The target is a tetratricopeptide repeat-containing domain from a flowering plant.

Target sequence: MSEPEFSVKRTQHLGSLFFSGLLNEAKGLHKEALRAFRRAYGVEPTYVPSLVSIANVLRQQGMNNLSMPVVESYLTEALRLDGRNHSTWYNIGLLYKEKAKGGEASASIEAVECFEAATVLKESAPVEPFR

The starting binder, a 74-residue miniprotein: MKLSSGSDSPYARRLRRLLRREFRILARGPHPDDAAVIVVRRFLNGEDVSEAELESAFVRLVPGYVRRPRRLAQ

This is the structural model for those sequences.
Amino acid sequence: MSEPEFSVKRTQHLGSLFFSGLLNEAKGLHKEALRAFRRAYGVEPTYVPSLVSIANVLRQQGMNNLSMPVVESYLTEALRLDGRNHSTWYNIGLLYKEKAKGGEASASIEAVECFEAATVLKESAPVEPFR
Amino acid sequence: MKLSSGSDSPYARRLRRLLRREFRILARGPHPDDAAVIVVRRFLNGEDVSEAELESAFVRLVPGYVRRPRRLAQ
């Protein structure tokens, strides 16, 4: 009884934090979105959407030699936690695309492979399509 | 803040895009007839759903997802 109540409070807090991140991201408030997603990650480190969202917001703010390893780290952990999450693979593809722009020409091949993996996983997902 | 059906609001469009991505993951656990799933689907289909109602539905879906994945590493 008490264990389910404690678990529900924690996951409700996670949900509120993550939703706040989505709202701020939709408003274009990247710093606020990132803060909320990082707090959600702190509450539940295995909640893959937090990791992917942190990586995505950091990428949108502009990647450089300092931030690129951080983005890669979040996506690598997300992949370790859930290797079949199409969103993780899509964001890894975006990371490789940025590397290719920075002069790593071979990264273009990795980007395509990641995008193809994301497409396959998305198409095989047992989620009812929206109209 | 109210999120209206048929709105071309850039905010509502961006939120719908972001939420559509997350909903695929969240809906993998709950029944299709779950009230929270229905609320999110209504919003994604352009129906009127308040921000508070949407938040409540989203928060209810998170426990199902968190309980499901332990560690998928091999």

The site centers on a target helix displaying Phe18, Phe19, Leu22 and Leu23, with further contacts at Tyr47 and Phe130. Every structure and binding effect here is computed, not measured. Substitutions always belong to the binder, and the reference is the best design so far.

## Position 44

Binder Leu44, in helix 2, rests against target Phe130. Should we consider L44F a downgrade from the starting design? Yes, a large predicted downgrade. Phe44 holds no steady target contact, perhaps because the ring cannot fit where leucine did.

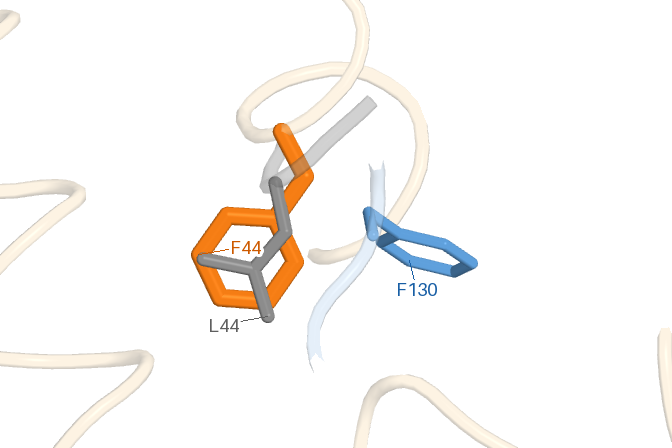
L44F beside target Phe130, with the old side chain gray, the new one orange and target residues blue. Each close-up shows one of several predicted models, with close polar atoms joined by dashes; the text follows the consensus of the predictions, so the two can differ.

## Positions 44, 54 and 58

In helix 3, binder Leu54 touches target Phe19, and Phe58 touches target Phe18, Phe19 and Leu22. Is the binder improved by L54A and F58A together with L44F? It appears not; predicted binding worsens greatly, and no reliable pose emerges. The alanines remove hydrophobic surface, but L44F is damaging alone, so their share is unknown.

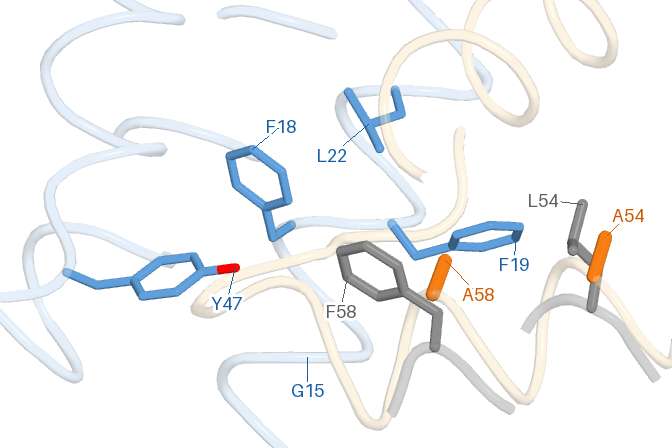
L54A and F58A on the earlier pose, near target Phe18, Phe19 and Leu22.

## Positions 22, 54 and 72

Binder Glu22, in helix 1, lies against target Phe18 and Leu22; Leu54 meets target Phe19, and Leu72 grazes target Arg80. Would E22I, L54R and L72D hurt binding? Yes, they are predicted to hurt. The binder sits differently, with Ile22 on target Trp89 and neither new charge in steady contact. Losing the leucine against Phe19 may contribute.

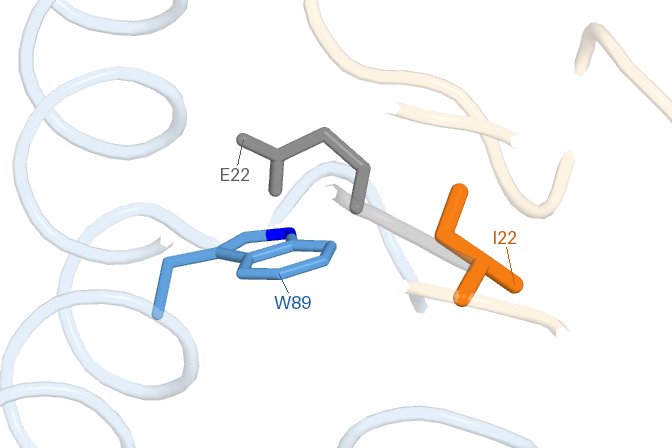
E22I and target Trp89, with the old binder laid onto the new pose.

## Position 15

Binder Leu15, in helix 1, nestles among target Leu22, Leu23 and Ala26. What would you expect from L15W? Expect much weaker binding, according to the prediction. The mutant finds no dependable pose, plausibly because tryptophan's double ring is too bulky here.

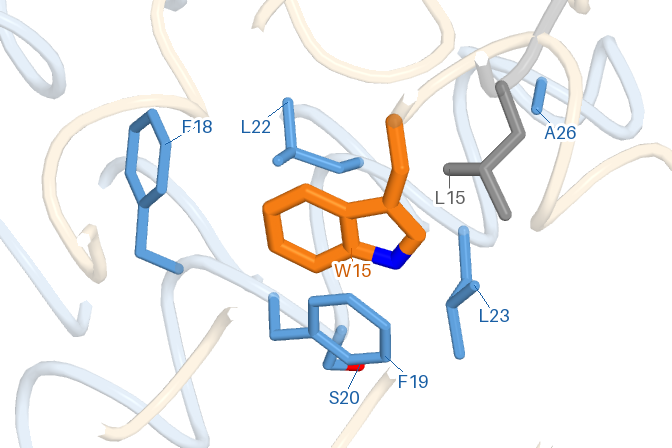
L15W on the earlier pose, near target Leu22, Leu23 and Ala26.

## Positions 1 and 11

Binder Met1 has no steady target contact, while Tyr11, in helix 1, touches target Ala26 and Lys27. A basic question: what do M1E and Y11E do to affinity? They raise predicted affinity, and this mutant becomes the reference. The pose shifts, with Glu11 against target Lys27 and Glu1 brushing it. Negative charge may suit that lysine, although no salt bridge appears and neither substitution is tested alone.

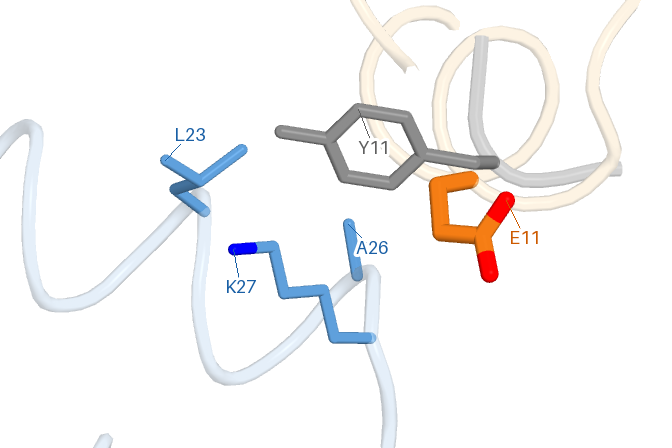
Y11E near target Leu23, Ala26 and Lys27.

## Position 63

Binder Pro63, in helix 3, now only skims target Leu14 and Phe130. What does P63V do to affinity? It raises the computed affinity, giving us a new reference. The pose shifts again, and Val63 settles against target Thr11 and Gln12. Valine restores the backbone hydrogen-bond donor that proline lacks, which may steady the helix while adding packing.

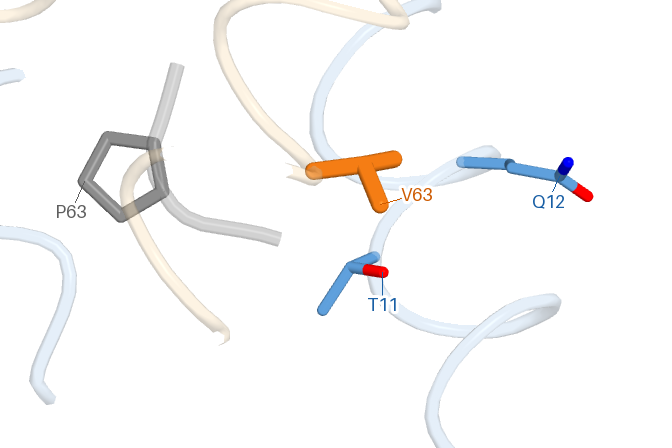
P63V by target Thr11 and Gln12, with the old binder laid onto the new pose.

## Position 22

Binder Glu22 touches target Phe18 and Leu22. Is E22Q a step down from the reference? No, the prediction is essentially a lateral move, so we keep the reference. Gln22 has the same partners, suggesting that shape matters here more than charge.

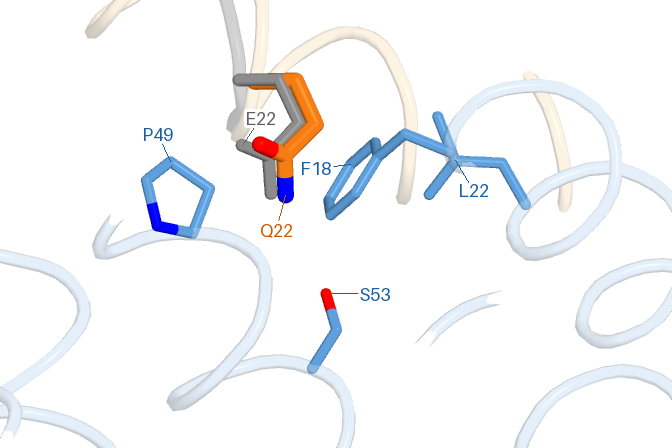
E22Q beside target Phe18 and Leu22.

## Positions 45 and 67

Binder Asn45, in helix 2, grazes target Phe130; Arg67, in helix 3, hydrogen-bonds to target Ser7 and touches Val8. Do N45V and R67M improve the binder? It appears not; predicted binding is about the same. Val45 has no steady contact, and Met67 keeps only Val8, so the hydrogen bond seems dispensable.

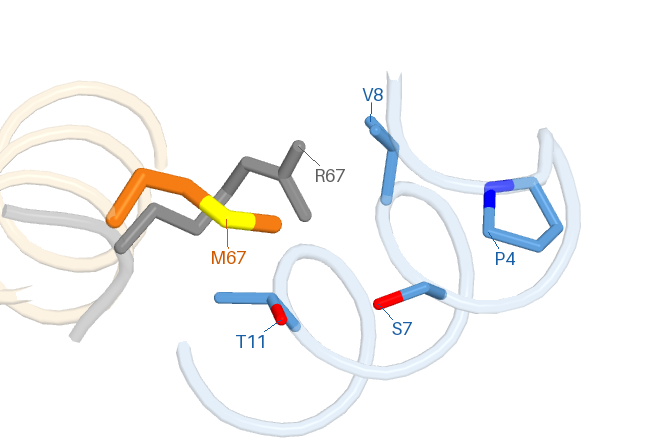
R67M near target Ser7 and Val8.

## Positions 15, 22 and 68

Binder Leu15 meets target Leu22, Leu23 and Ala26, Glu22 meets target Phe18 and Leu22, and Arg68 has no steady partner. Would L15F, E22Q and R68Y hurt binding? No, the model suggests no real effect. Phe15 keeps leucine's contacts and adds target Phe19, Gln22 keeps its partners, and Tyr68 stays free. Position 15 apparently has room for a single ring.

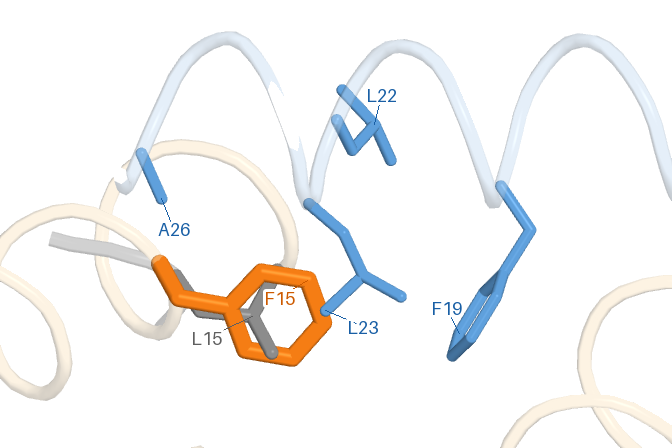
L15F among target Phe19, Leu22, Leu23 and Ala26.

## Positions 66 and 74

Binder Val66, in helix 3, touches target Thr11 and Tyr47, and the terminal Gln74 brushes target Arg84. What would you expect from V66L with Q74N? Expect roughly unchanged binding in the model. Leu66 keeps both partners, while Asn74 has none. Either aliphatic side chain seems adequate against Tyr47.

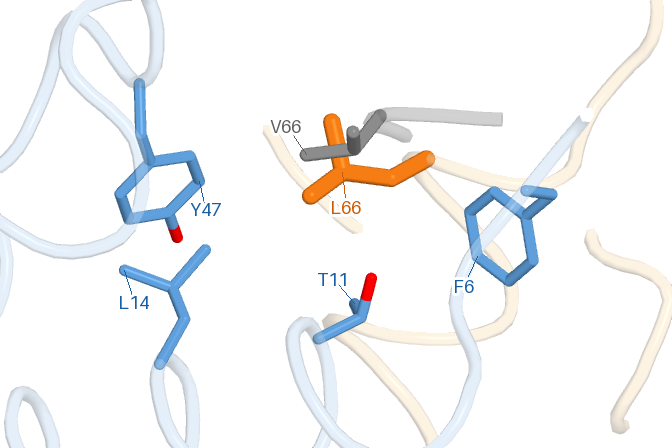
V66L near target Thr11 and Tyr47.

## Position 24

Binder Arg24, in helix 1, lies against target His86 and the similarly charged Lys122. What, then, does R24Q do to affinity? It leaves predicted affinity about where it was. Gln24 hardly reaches either residue, so relief from repulsion may be offset by lost packing.

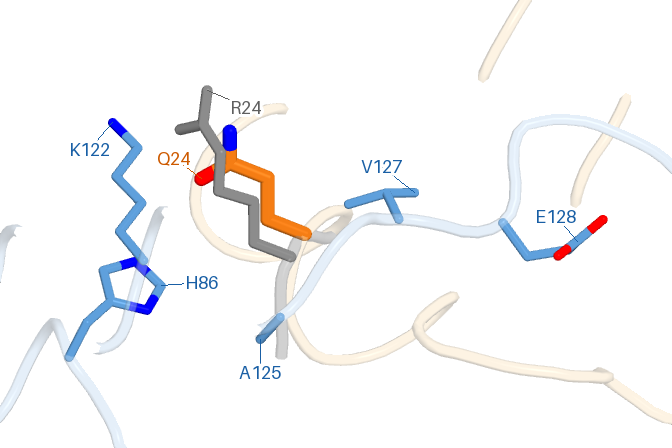
R24Q near target His86 and Lys122.

## Positions 58 and 66

Binder Phe58 covers target Phe18, Phe19 and Leu22, and Val66 meets target Thr11 and Tyr47. What do F58P and V66T do to affinity? They lower it sharply in the prediction, leaving no trustworthy pose. Proline is the likelier cause, since it removes the aromatic ring and can disrupt helix 3, but the two are not separated.

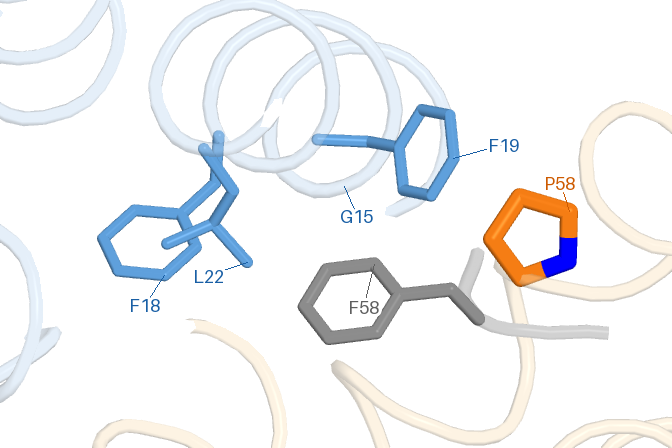
F58P on the earlier pose, near target Phe18, Phe19 and Leu22.

## Positions 11 and 18

In helix 1, binder Glu11 touches target Lys27, and Leu18 touches target Glu25 and Ala26. Should E11Y with L18M count as a downgrade? No, it is predicted to be a sideways move. Tyr11 regains target Ala26, and Met18 adds target Leu22. Restoring tyrosine at no net cost cautions us against crediting Glu11 alone for the earlier gain.

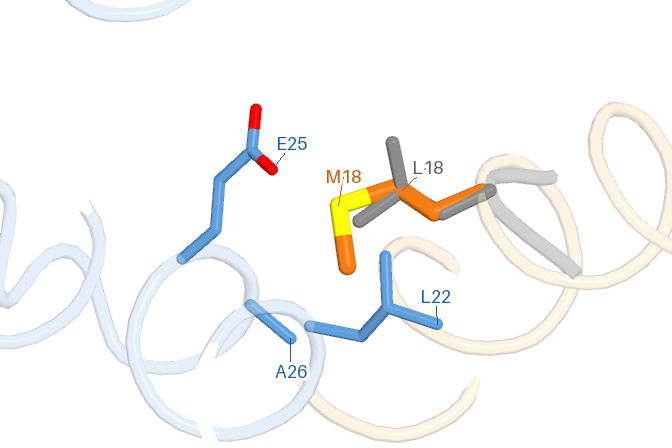
L18M beside target Leu22, Glu25 and Ala26.

## Positions 24, 28 and 58

Binder Arg24 meets target His86 and Lys122; Arg28 hydrogen-bonds to the backbone of target Arg84 and touches Pro126; Phe58 covers target Phe18, Phe19 and Leu22. Is the binder improved by R24Q, R28W and F58Y? It appears not; modelled binding worsens. Gln24 now hydrogen-bonds to the backbone of target Pro126, Trp28 loses the bond to Arg84, and Tyr58 keeps its partners. Since R24Q alone is neutral, suspicion falls on that lost bond or on tyrosine's hydroxyl in a hydrophobic patch.

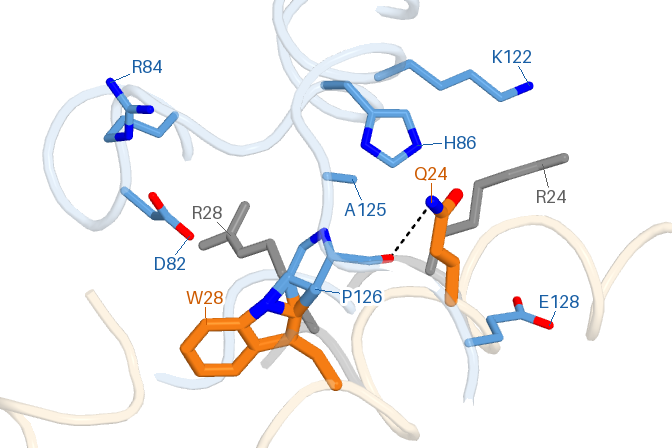
R24Q and R28W near target Arg84, His86, Lys122 and Pro126.

## Positions 10 and 51

Binder Pro10 makes no steady target contact, and Glu51, in helix 3, touches target Leu23. Would P10G and E51L weaken binding? No, the computed effect is negligible. Gly10 stays free, while Leu51 adds target Phe19. The contacts do not explain why this extra hydrophobic packing brings no gain.

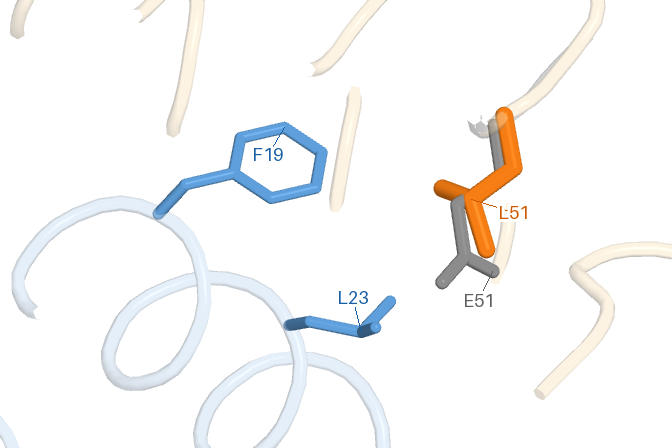
E51L beside target Phe19 and Leu23.

## Positions 7, 68 and 69

Binder Ser7, in a loop, and Arg68 and Pro69, in helix 3, all lack steady target contacts. What would you expect from S7L, R68Y and P69R? Expect stronger predicted binding; this mutant becomes the reference. Arg69 forms a salt bridge with target Asp82 and a hydrogen bond to the backbone of target Leu81. Leu7 reaches target Lys27, while Tyr68 remains unengaged. New contacts at both ends of the binder probably help, though no substitution is isolated.

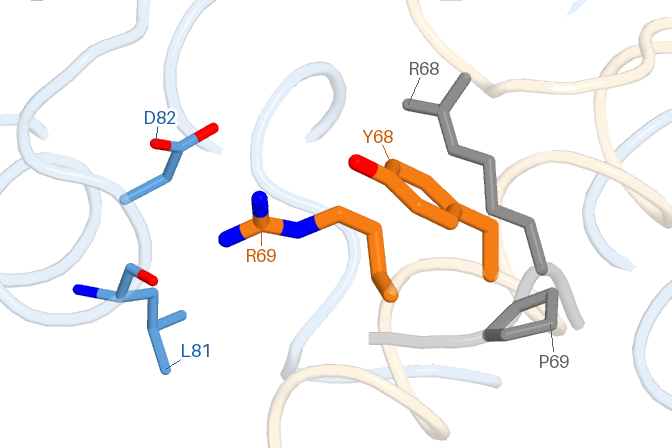
P69R and R68Y with target Leu81 and Asp82, the old binder laid onto the new pose.

## Positions 18 and 22

Binder Leu18 touches target Glu25 and Ala26, and Glu22 touches target Phe18 and Leu22. Another simple question: what do L18D and E22Y do to affinity? They reduce predicted affinity, so the reference stands. Tyr22 adds target Pro49 and a hydrogen bond to Ser53, but Asp18 gives up its packing and brings negative charge near target Glu25. That repulsion may outweigh the added contacts.

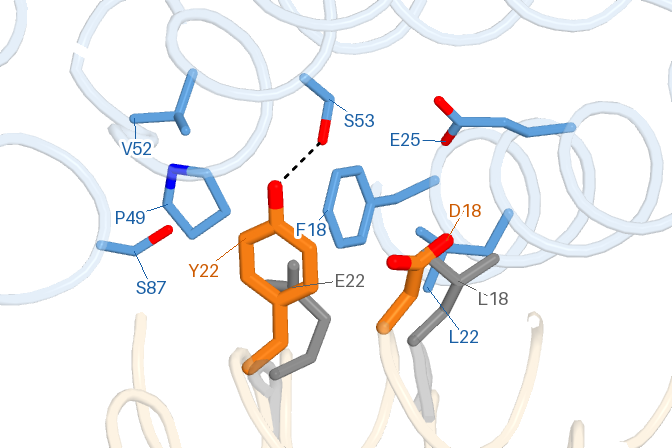
L18D and E22Y near target Phe18, Leu22, Glu25, Pro49 and Ser53.

## What this target wants

The best design carries M1E, S7L, Y11E, P63V, R68Y and P69R. It is predicted to bind far better than the start, with a confidently modelled interface.

Its sequence: EKLSSGLDSPEARRLRRLLRREFRILARGPHPDDAAVIVVRRFLNGEDVSEAELESAFVRLVVGYVRYRRRLAQ

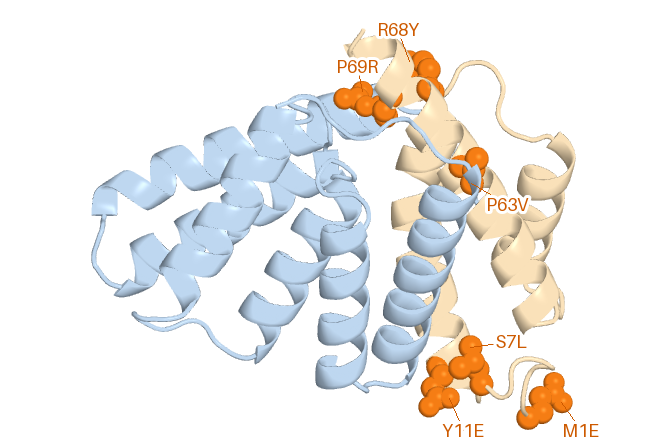
The final complex, with the target pale blue, the binder pale orange and side chains that differ from the start as orange spheres.

The predictions favor a hydrophobic center over target Phe18, Phe19, Leu22, Leu23 and Ala26. On the binder, that means leucine or phenylalanine at 15, leucine or methionine at 18, Leu54 and Phe58, with Leu44 against target Phe130. Along helix 3, they favor valine over proline at 63 and an aliphatic residue at 66. At the edges, the best design places Arg69 against target Asp82, Arg28 at the backbone of target Arg84, and Leu7 and Glu11 beside target Lys27. Glutamine is tolerated at binder positions 22 and 24.

The predictions argue most clearly against tryptophan at binder position 15 and phenylalanine at 44. On the weaker evidence of combined substitutions, they also disfavor proline at 58, arginine at 54, and an acidic residue at 18 facing target Glu25.